The target is Hcp from Flavobacteriaceae, the protein that builds the needle tube of the type VI secretion system.

Target sequence: MSFLSQLEINDKKYKILECTFDFDQPLDDSGRPSGRPRGGIILLTLEFTNETNLLTWMVSPTQQEDGKVTFFRQDGMSKMLSIEFTKAYCAKLSGYFNHTGNQPLKLRIKITAEEMNLNNVPFKNNWPVKQ

Starting sequence of the 84-residue minibinder: QDYAGMSPMEAFREFARRFFREYPELRGRLSEEELGFLAFIAFLVSLMAEAGATDEQLARLREMLRESDPTDRDGYREVYREVQ

Here is the predicted structure of the unmutated complex.
Amino acid sequence: MSFLSQLEINDKKYKILECTFDFDQPLDDSGRPSGRPRGGIILLTLEFTNETNLLTWMVSPTQQEDGKVTFFRQDGMSKMLSIEFTKAYCAKLSGYFNHTGNQPLKLRIKITAEEMNLNNVPFKNNWPVKQ
Amino acid sequence: QDYAGMSPMEAFREFARRFFREYPELRGRLSEEELGFLAFIAFLVSLMAEAGATDEQLARLREMLRESDPTDRDGYREVYREVQ
Repeated sequence: MSFLSQLEINDKKYKILECTFDFDQPLDDSGRPSGRPRGGIILLTLEFTNETNLLTWMVSPTQQEDGKVTFFRQDGMSKMLSIEFTKAYCAKLSGYFNHTGNQPLKLRIKITAEEMNLNNVPFKNNWPVKQ
Repeated sequence: QDYAGMSPMEAFREFARRFFREYPELRGRLSEEELGFLAFIAFLVSLMAEAGATDEQLARLREMLRESDPTDRDGYREVYREVQ
């Protein structure tokens, strides 16, 4: 069974096929936490639709976007997980497709965001202000 | 390039067929996986160019795709073989 899931950027919605998000915490030589947790990375697999709006953002070194990833339960009405992000860049882009038939063309993207909120649990990177 | 009525995967296959007809010499220089990947890069570059992307944006697209995940190599090989 698959969940209904979507990416929303600038009031545009994109079907998500896969999503992984990642946090880590740096460790010292003894293996204990030694700094702030690092995160704000989302890995998405999207169904490609020939629309180039995401590609334009994806290749820009300076354009930031705010957005939201939502996973719904199987009833399609209640949320299971919501990830809100702000000031995000696309750090990686690749193609993906399954050769075994009529599977769609897929794009995998890596999003890095300055701020992220996972079901009301906030996270913030300390990016330097670029002037 | 008009891909009206085609799914994105159909559009990519059609682009790849034309691409390899135009550059037949590539077959002796690259592996099948590399050929499929090159066609995919060229396809996305073509879409962005038609949408009005600058030369700098197109160059960055090529660089980002060149660093993409190698786990997709089987898919690229199969598309190459399919459009021959």

The target site spans a helix bearing L55, M58 and V59, strands that include C90 to F97, and nearby loop residues such as F48. All structures here are computed, and every effect on binding is judged from a modelled interface rather than measured. Each variant mutates the running best binder, and its mutations carry forward only if it takes over.

Q: The starting design has no reliable placement on the target. What follows from F to Y at position 12, L to K at position 61 and S to T at position 68?

A: Predicted binding is reduced. Placement stays uncertain, so contacts cannot explain why.

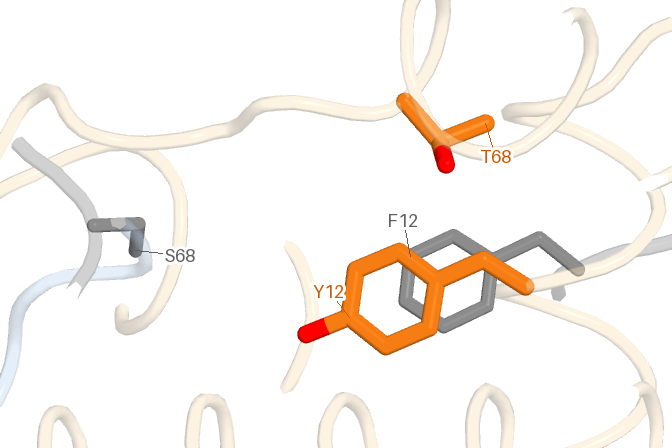
F to Y at position 12 and S to T at position 68, with no target residue nearby; close-ups show old side chains gray, new ones orange and target residues blue. The close-ups each come from a single predicted structure, whose polar contacts are dashed; a bond that most other predictions lack is treated as absent in the text.

Q: Still without dependable contacts, what about S to T at position 7 and M to R at position 9?

A: This variant is predicted to bind better and becomes the running best. Binder R9 rests on target F97 and hydrogen-bonds to the target's Q103 backbone. Binder T7 makes no lasting contact, so the arginine is the likelier anchor.

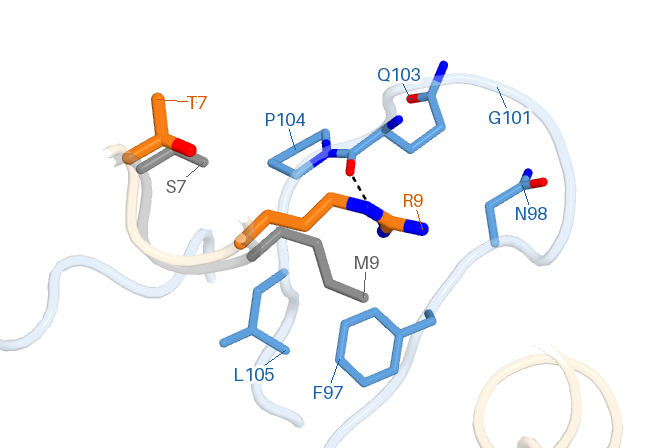
S to T at position 7 and M to R at position 9, with target F97 and Q103.

Q: What comes of M to R at position 64, T to Q at position 71 and G to S at position 75? The methionine lies against target M58, V59 and K92, the threonine grazes target R108, and the glycine brushes target F97 and H99.

A: Predicted affinity increases, and all three mutations are kept. Binder R64 hydrogen-bonds to the target backbone at M58 and A91, and binder S75 does so at F97, while the glutamine has no steady partner. Binder D72 gains a hydrogen bond to target S94 and a salt bridge to target R108. These polar links probably fix the binder's alignment.

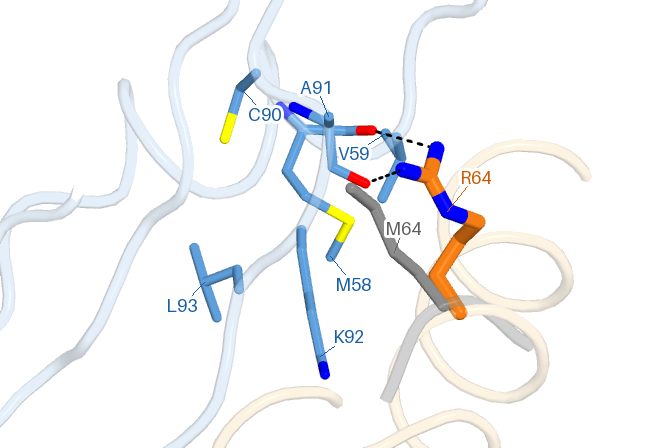
M to R at position 64, with target M58 and A91.

Q: How do R to S at position 9, R to W at position 60 and D to Q at position 69 fare? Binder R9 bonds to the target backbone at N98 and Q103, binder R60 contacts target V59 and P61, and the aspartate skims target K92.

A: Predicted binding is sharply reduced, and the binder has no clear placement. Serine may be too short to replace arginine's bonds.

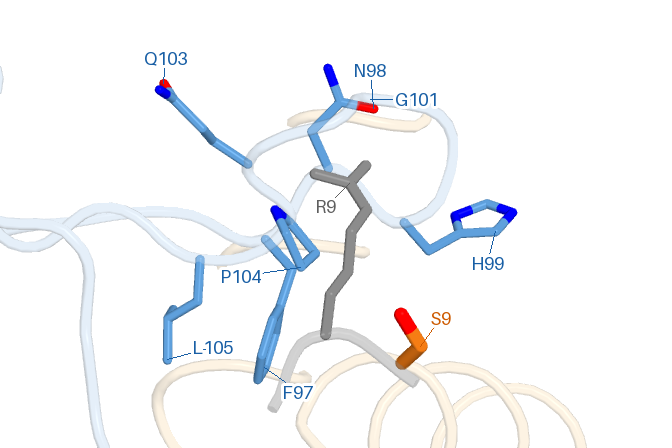
R to S at position 9, with target N98 and Q103.

Q: What about L to I at position 44, E to D at position 67 and D to P at position 69? The leucine sits against target F48 and L55, and both acids graze target K92.

A: The variant is predicted to bind much worse and lacks a dependable pose. Isoleucine's branching or proline's rigidity could disturb the fit.

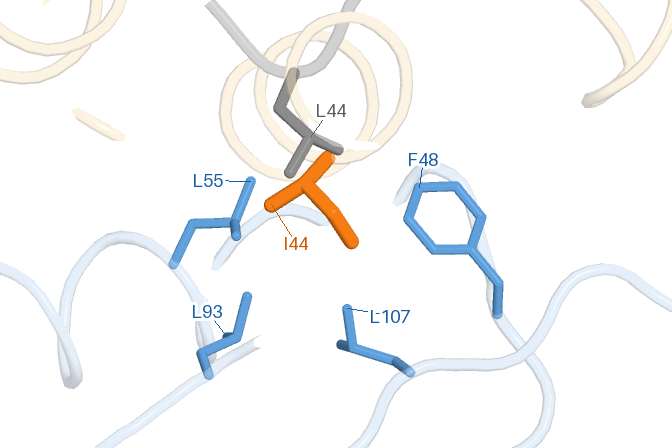
L to I at position 44, with target F48 and L55.

Q: What do L to M at position 44 and R to F at position 64 do? The leucine touches target F48 and L55, and the arginine bonds to target M58 and A91.

A: They are predicted to destabilize the complex greatly, leaving its arrangement uncertain. Phenylalanine's ring cannot supply arginine's hydrogen bonds, a plausible cause.

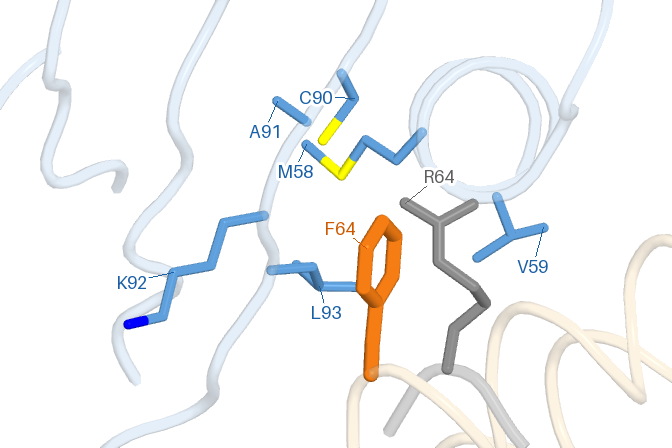
R to F at position 64, with target M58 and A91.

Q: What happens with A to E at position 51 and D to P at position 69? The alanine nestles against target T52, and the aspartate brushes target K92.

A: Predicted affinity decreases steeply, and no reliable pose emerges. Glutamate may crowd a snug spot, or proline may strain the loop.

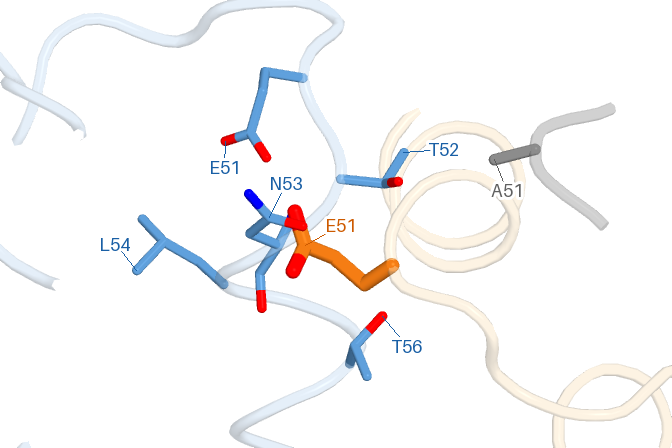
A to E at position 51, with target E51 and T52.

Q: How about F to G at position 40 and L to F at position 65? The original phenylalanine covers target G95, F97 and L105, and the leucine meets target L93.

A: The pair is predicted to diminish binding. The binder shifts, its F65 spreading over target L93 to G95 while its R9 and D72 lose hydrogen bonds. Glycine only grazes the target, so lost packing probably contributes.

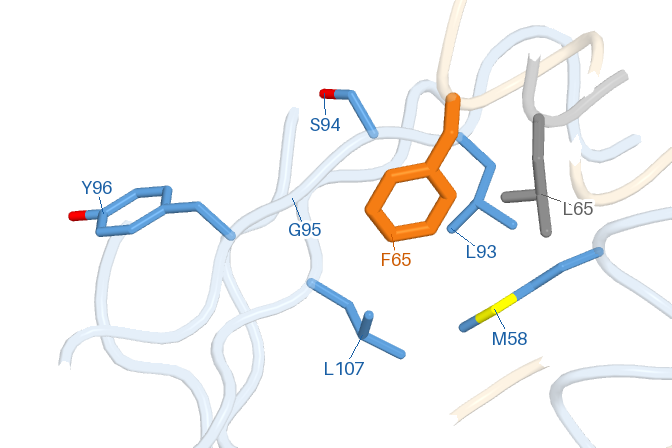
L to F at position 65, with target L93, S94 and G95.

Q: What results from L to V at position 47 and E to R at position 82? The leucine contacts target F48, and the glutamate skims target H99.

A: Predicted binding is reduced. Valine still reaches target F48, but the arginine finds no steady partner, and hydrogen bonds to target A91, S94 and N98 disappear. The shorter valine may reseat the binder.

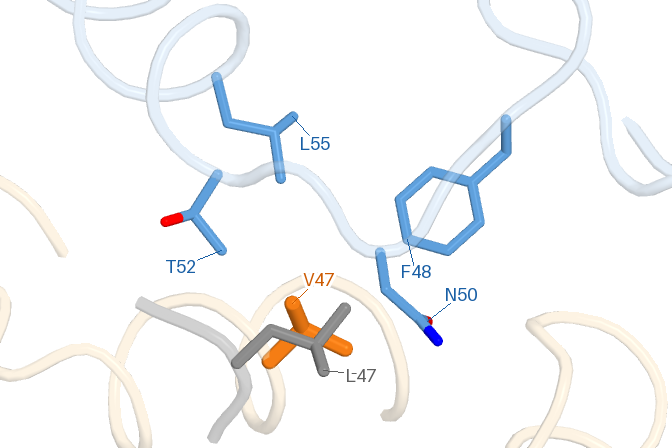
L to V at position 47, with target F48.

Q: What about R to K at position 60 and S to V at position 75? The arginine rests on target V59 and P61, and the serine bonds to the target's F97 backbone.

A: This variant is predicted to bind far worse, with no settled pose. Valine's lack of a hydroxyl or lysine's shorter reach could be responsible.

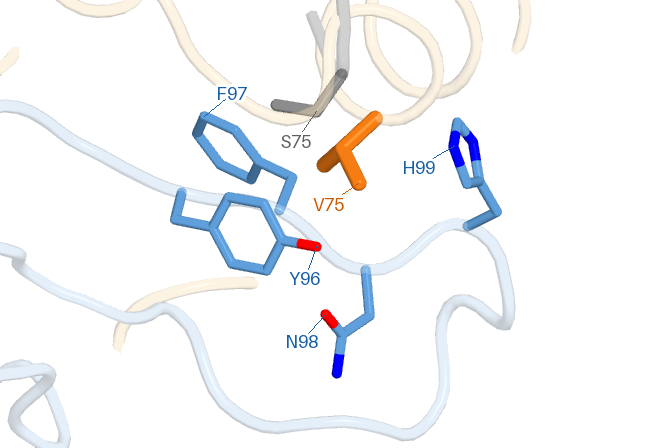
S to V at position 75, with target F97.

Q: How do E to Q at position 67 and S to A at position 75 fare? The glutamate grazes target K92, and the serine hydrogen-bonds to target F97.

A: Predicted affinity decreases. Alanine touches target F97 to H99 without that bond, and glutamine makes no lasting contact. Binder D72 also loses its links to target S94 and R108, suggesting a loosened polar network.

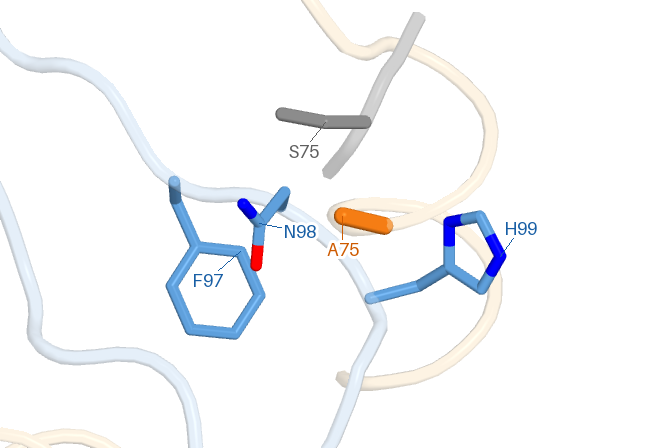
S to A at position 75, with target F97, N98 and H99.

Q: What follows from P to T at position 8 and R to F at position 64? The proline lies on target F48, and the arginine bonds to target M58 and A91.

A: Predicted binding is greatly reduced, and placement becomes unclear. Both variants carrying binder F64 behave this way, which suggests the arginine matters, although neither isolates it.

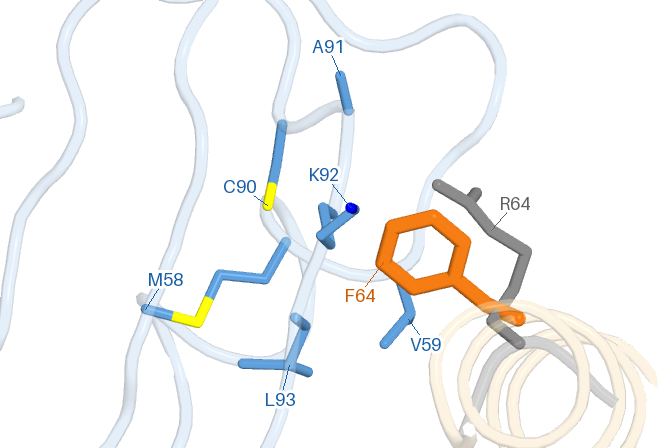
R to F at position 64, with target M58, V59 and A91.

Q: What do L to Y at position 44 and S to T at position 68 do? The leucine meets target F48 and L55, and the serine brushes target K92 and S94.

A: They are predicted to diminish binding severely, with no trustworthy pose. Tyrosine may be too bulky and polar for this greasy patch.

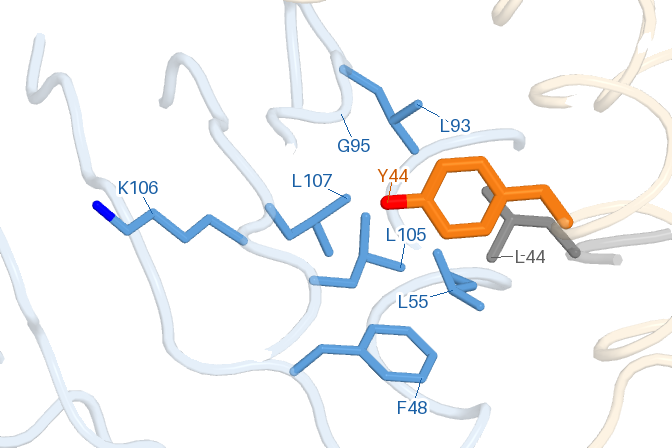
L to Y at position 44, with target F48 and L55.

Q: What comes of D to N at position 69 and S to D at position 75? The old aspartate skims target K92, and the serine bonds to target F97.

A: Predicted affinity decreases sharply. Binder D75 hydrogen-bonds to target H99, but the asparagine has no steady contact, and binder D72 loses its links to target S94 and R108. The variant with binder A75 loses these too, so they do not explain the larger drop.

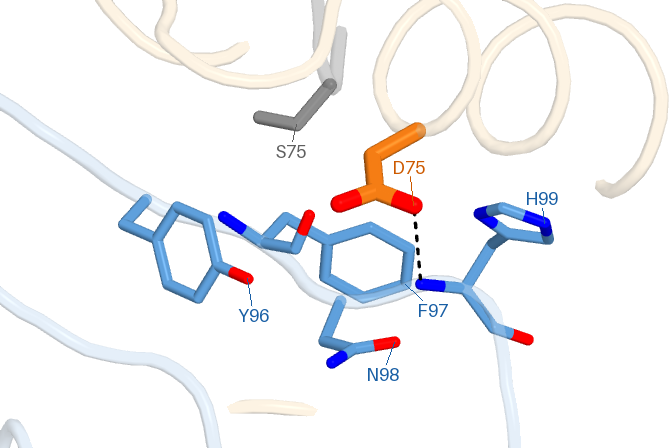
S to D at position 75, with target F97 and H99.

Q: How about F to A at position 15 and V to F at position 79? The old phenylalanine has no regular target contact, and the valine touches target F97.

A: The pair is predicted to boost binding greatly and joins the running best. Binder F79 spans target G95, Y96, F97 and L105, while the alanine stays uninvolved. Binder R9 trades its hydrogen bonds for contact with target P104, and the binder's M6 backbone bonds to target N50. The new ring's broad coverage probably drives the gain, though it is not tested alone.

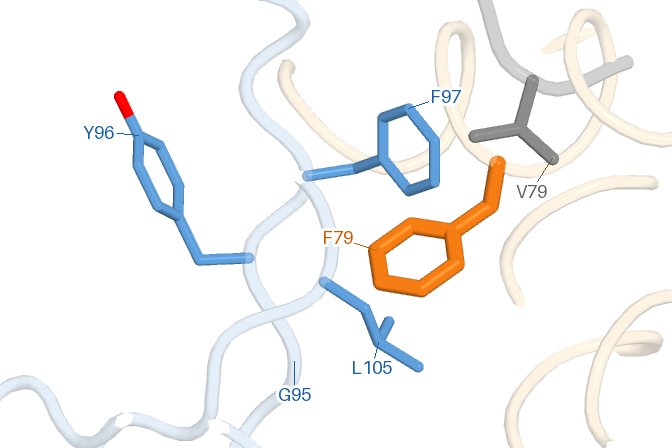
V to F at position 79, with target G95, Y96, F97 and L105.

Q: What happens with M to E at position 48, L to E at position 61 and L to N at position 65? In order, the old residues contact target T52 and L55, target V59, and target M58 and L93.

A: These mutations are predicted to destabilize the complex severely, leaving no clear pose. Burying polar groups against this largely hydrophobic surface is probably costly.

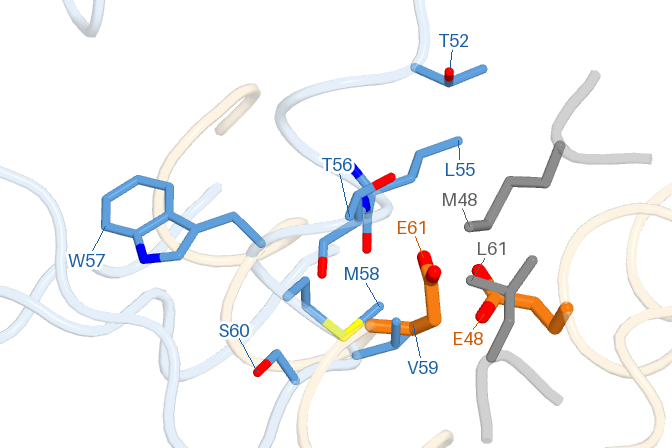
M to E at position 48 and L to E at position 61, with target L55 and V59.

Q: What about F to D at position 12 and M to F at position 48? The old phenylalanine grazes target L105, and the methionine rests on target T52 and L55.

A: The variant is predicted to bind much worse and cannot be placed reliably. A rigid ring may not fit where methionine bends, or aspartate may unsettle the binder's first helix.

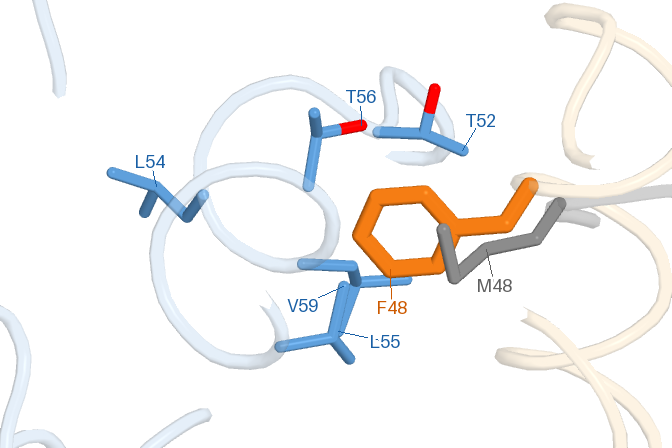
M to F at position 48, with target T52 and L55.

Q: How do F to K at position 40 and F to I at position 79 fare? The first ring covers target F48, S94 and G95, and the second target G95 to F97 and L105.

A: Predicted binding is greatly reduced, with no dependable pose. Flat rings probably suit the open surface at target G95 better than charged or branched side chains.

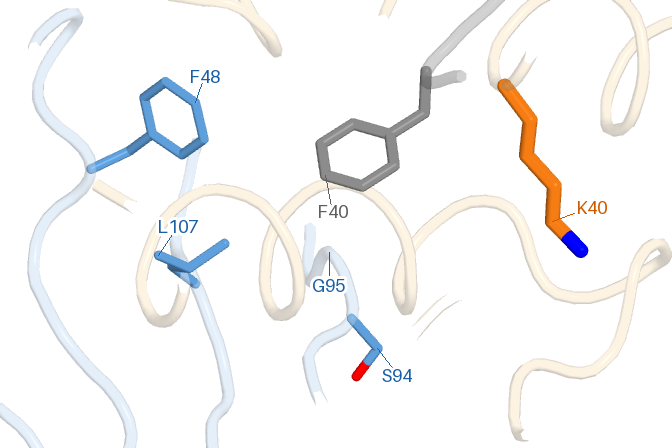
F to K at position 40, with target F48, S94 and G95.

The best design overall carries binder mutations giving T7, R9, A15, R64, Q71, S75 and F79, and is predicted to bind far better than the start.

Final sequence: QDYAGMTPREAFREAARRFFREYPELRGRLSEEELGFLAFIAFLVSLMAEAGATDEQLARLRERLRESDPQDRDSYREFYREVQ

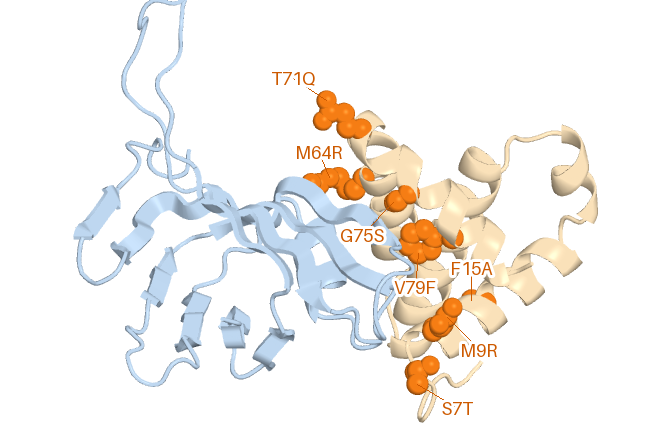
The final complex, with the target pale blue, the binder pale orange and side chains that differ from the start as orange spheres.

The predictions favor a hydrophobic binder face: aromatic rings at positions 40 and 79 around target G95, leucines at 44 and 47 against target F48, and flexible nonpolar side chains at 48, 61 and 65 along the target's helix. They also favor polar anchors: arginines at binder positions 60 and 64 for the target backbone, aspartate at 72 for target S94 and R108, and a small serine at 75, which ends up against target Y96.

Because mutations come in groups, these preferences are inferred. The predictions argue against putting charge on the hydrophobic face, reshaping binder L44, or removing the two rings or the anchoring arginines.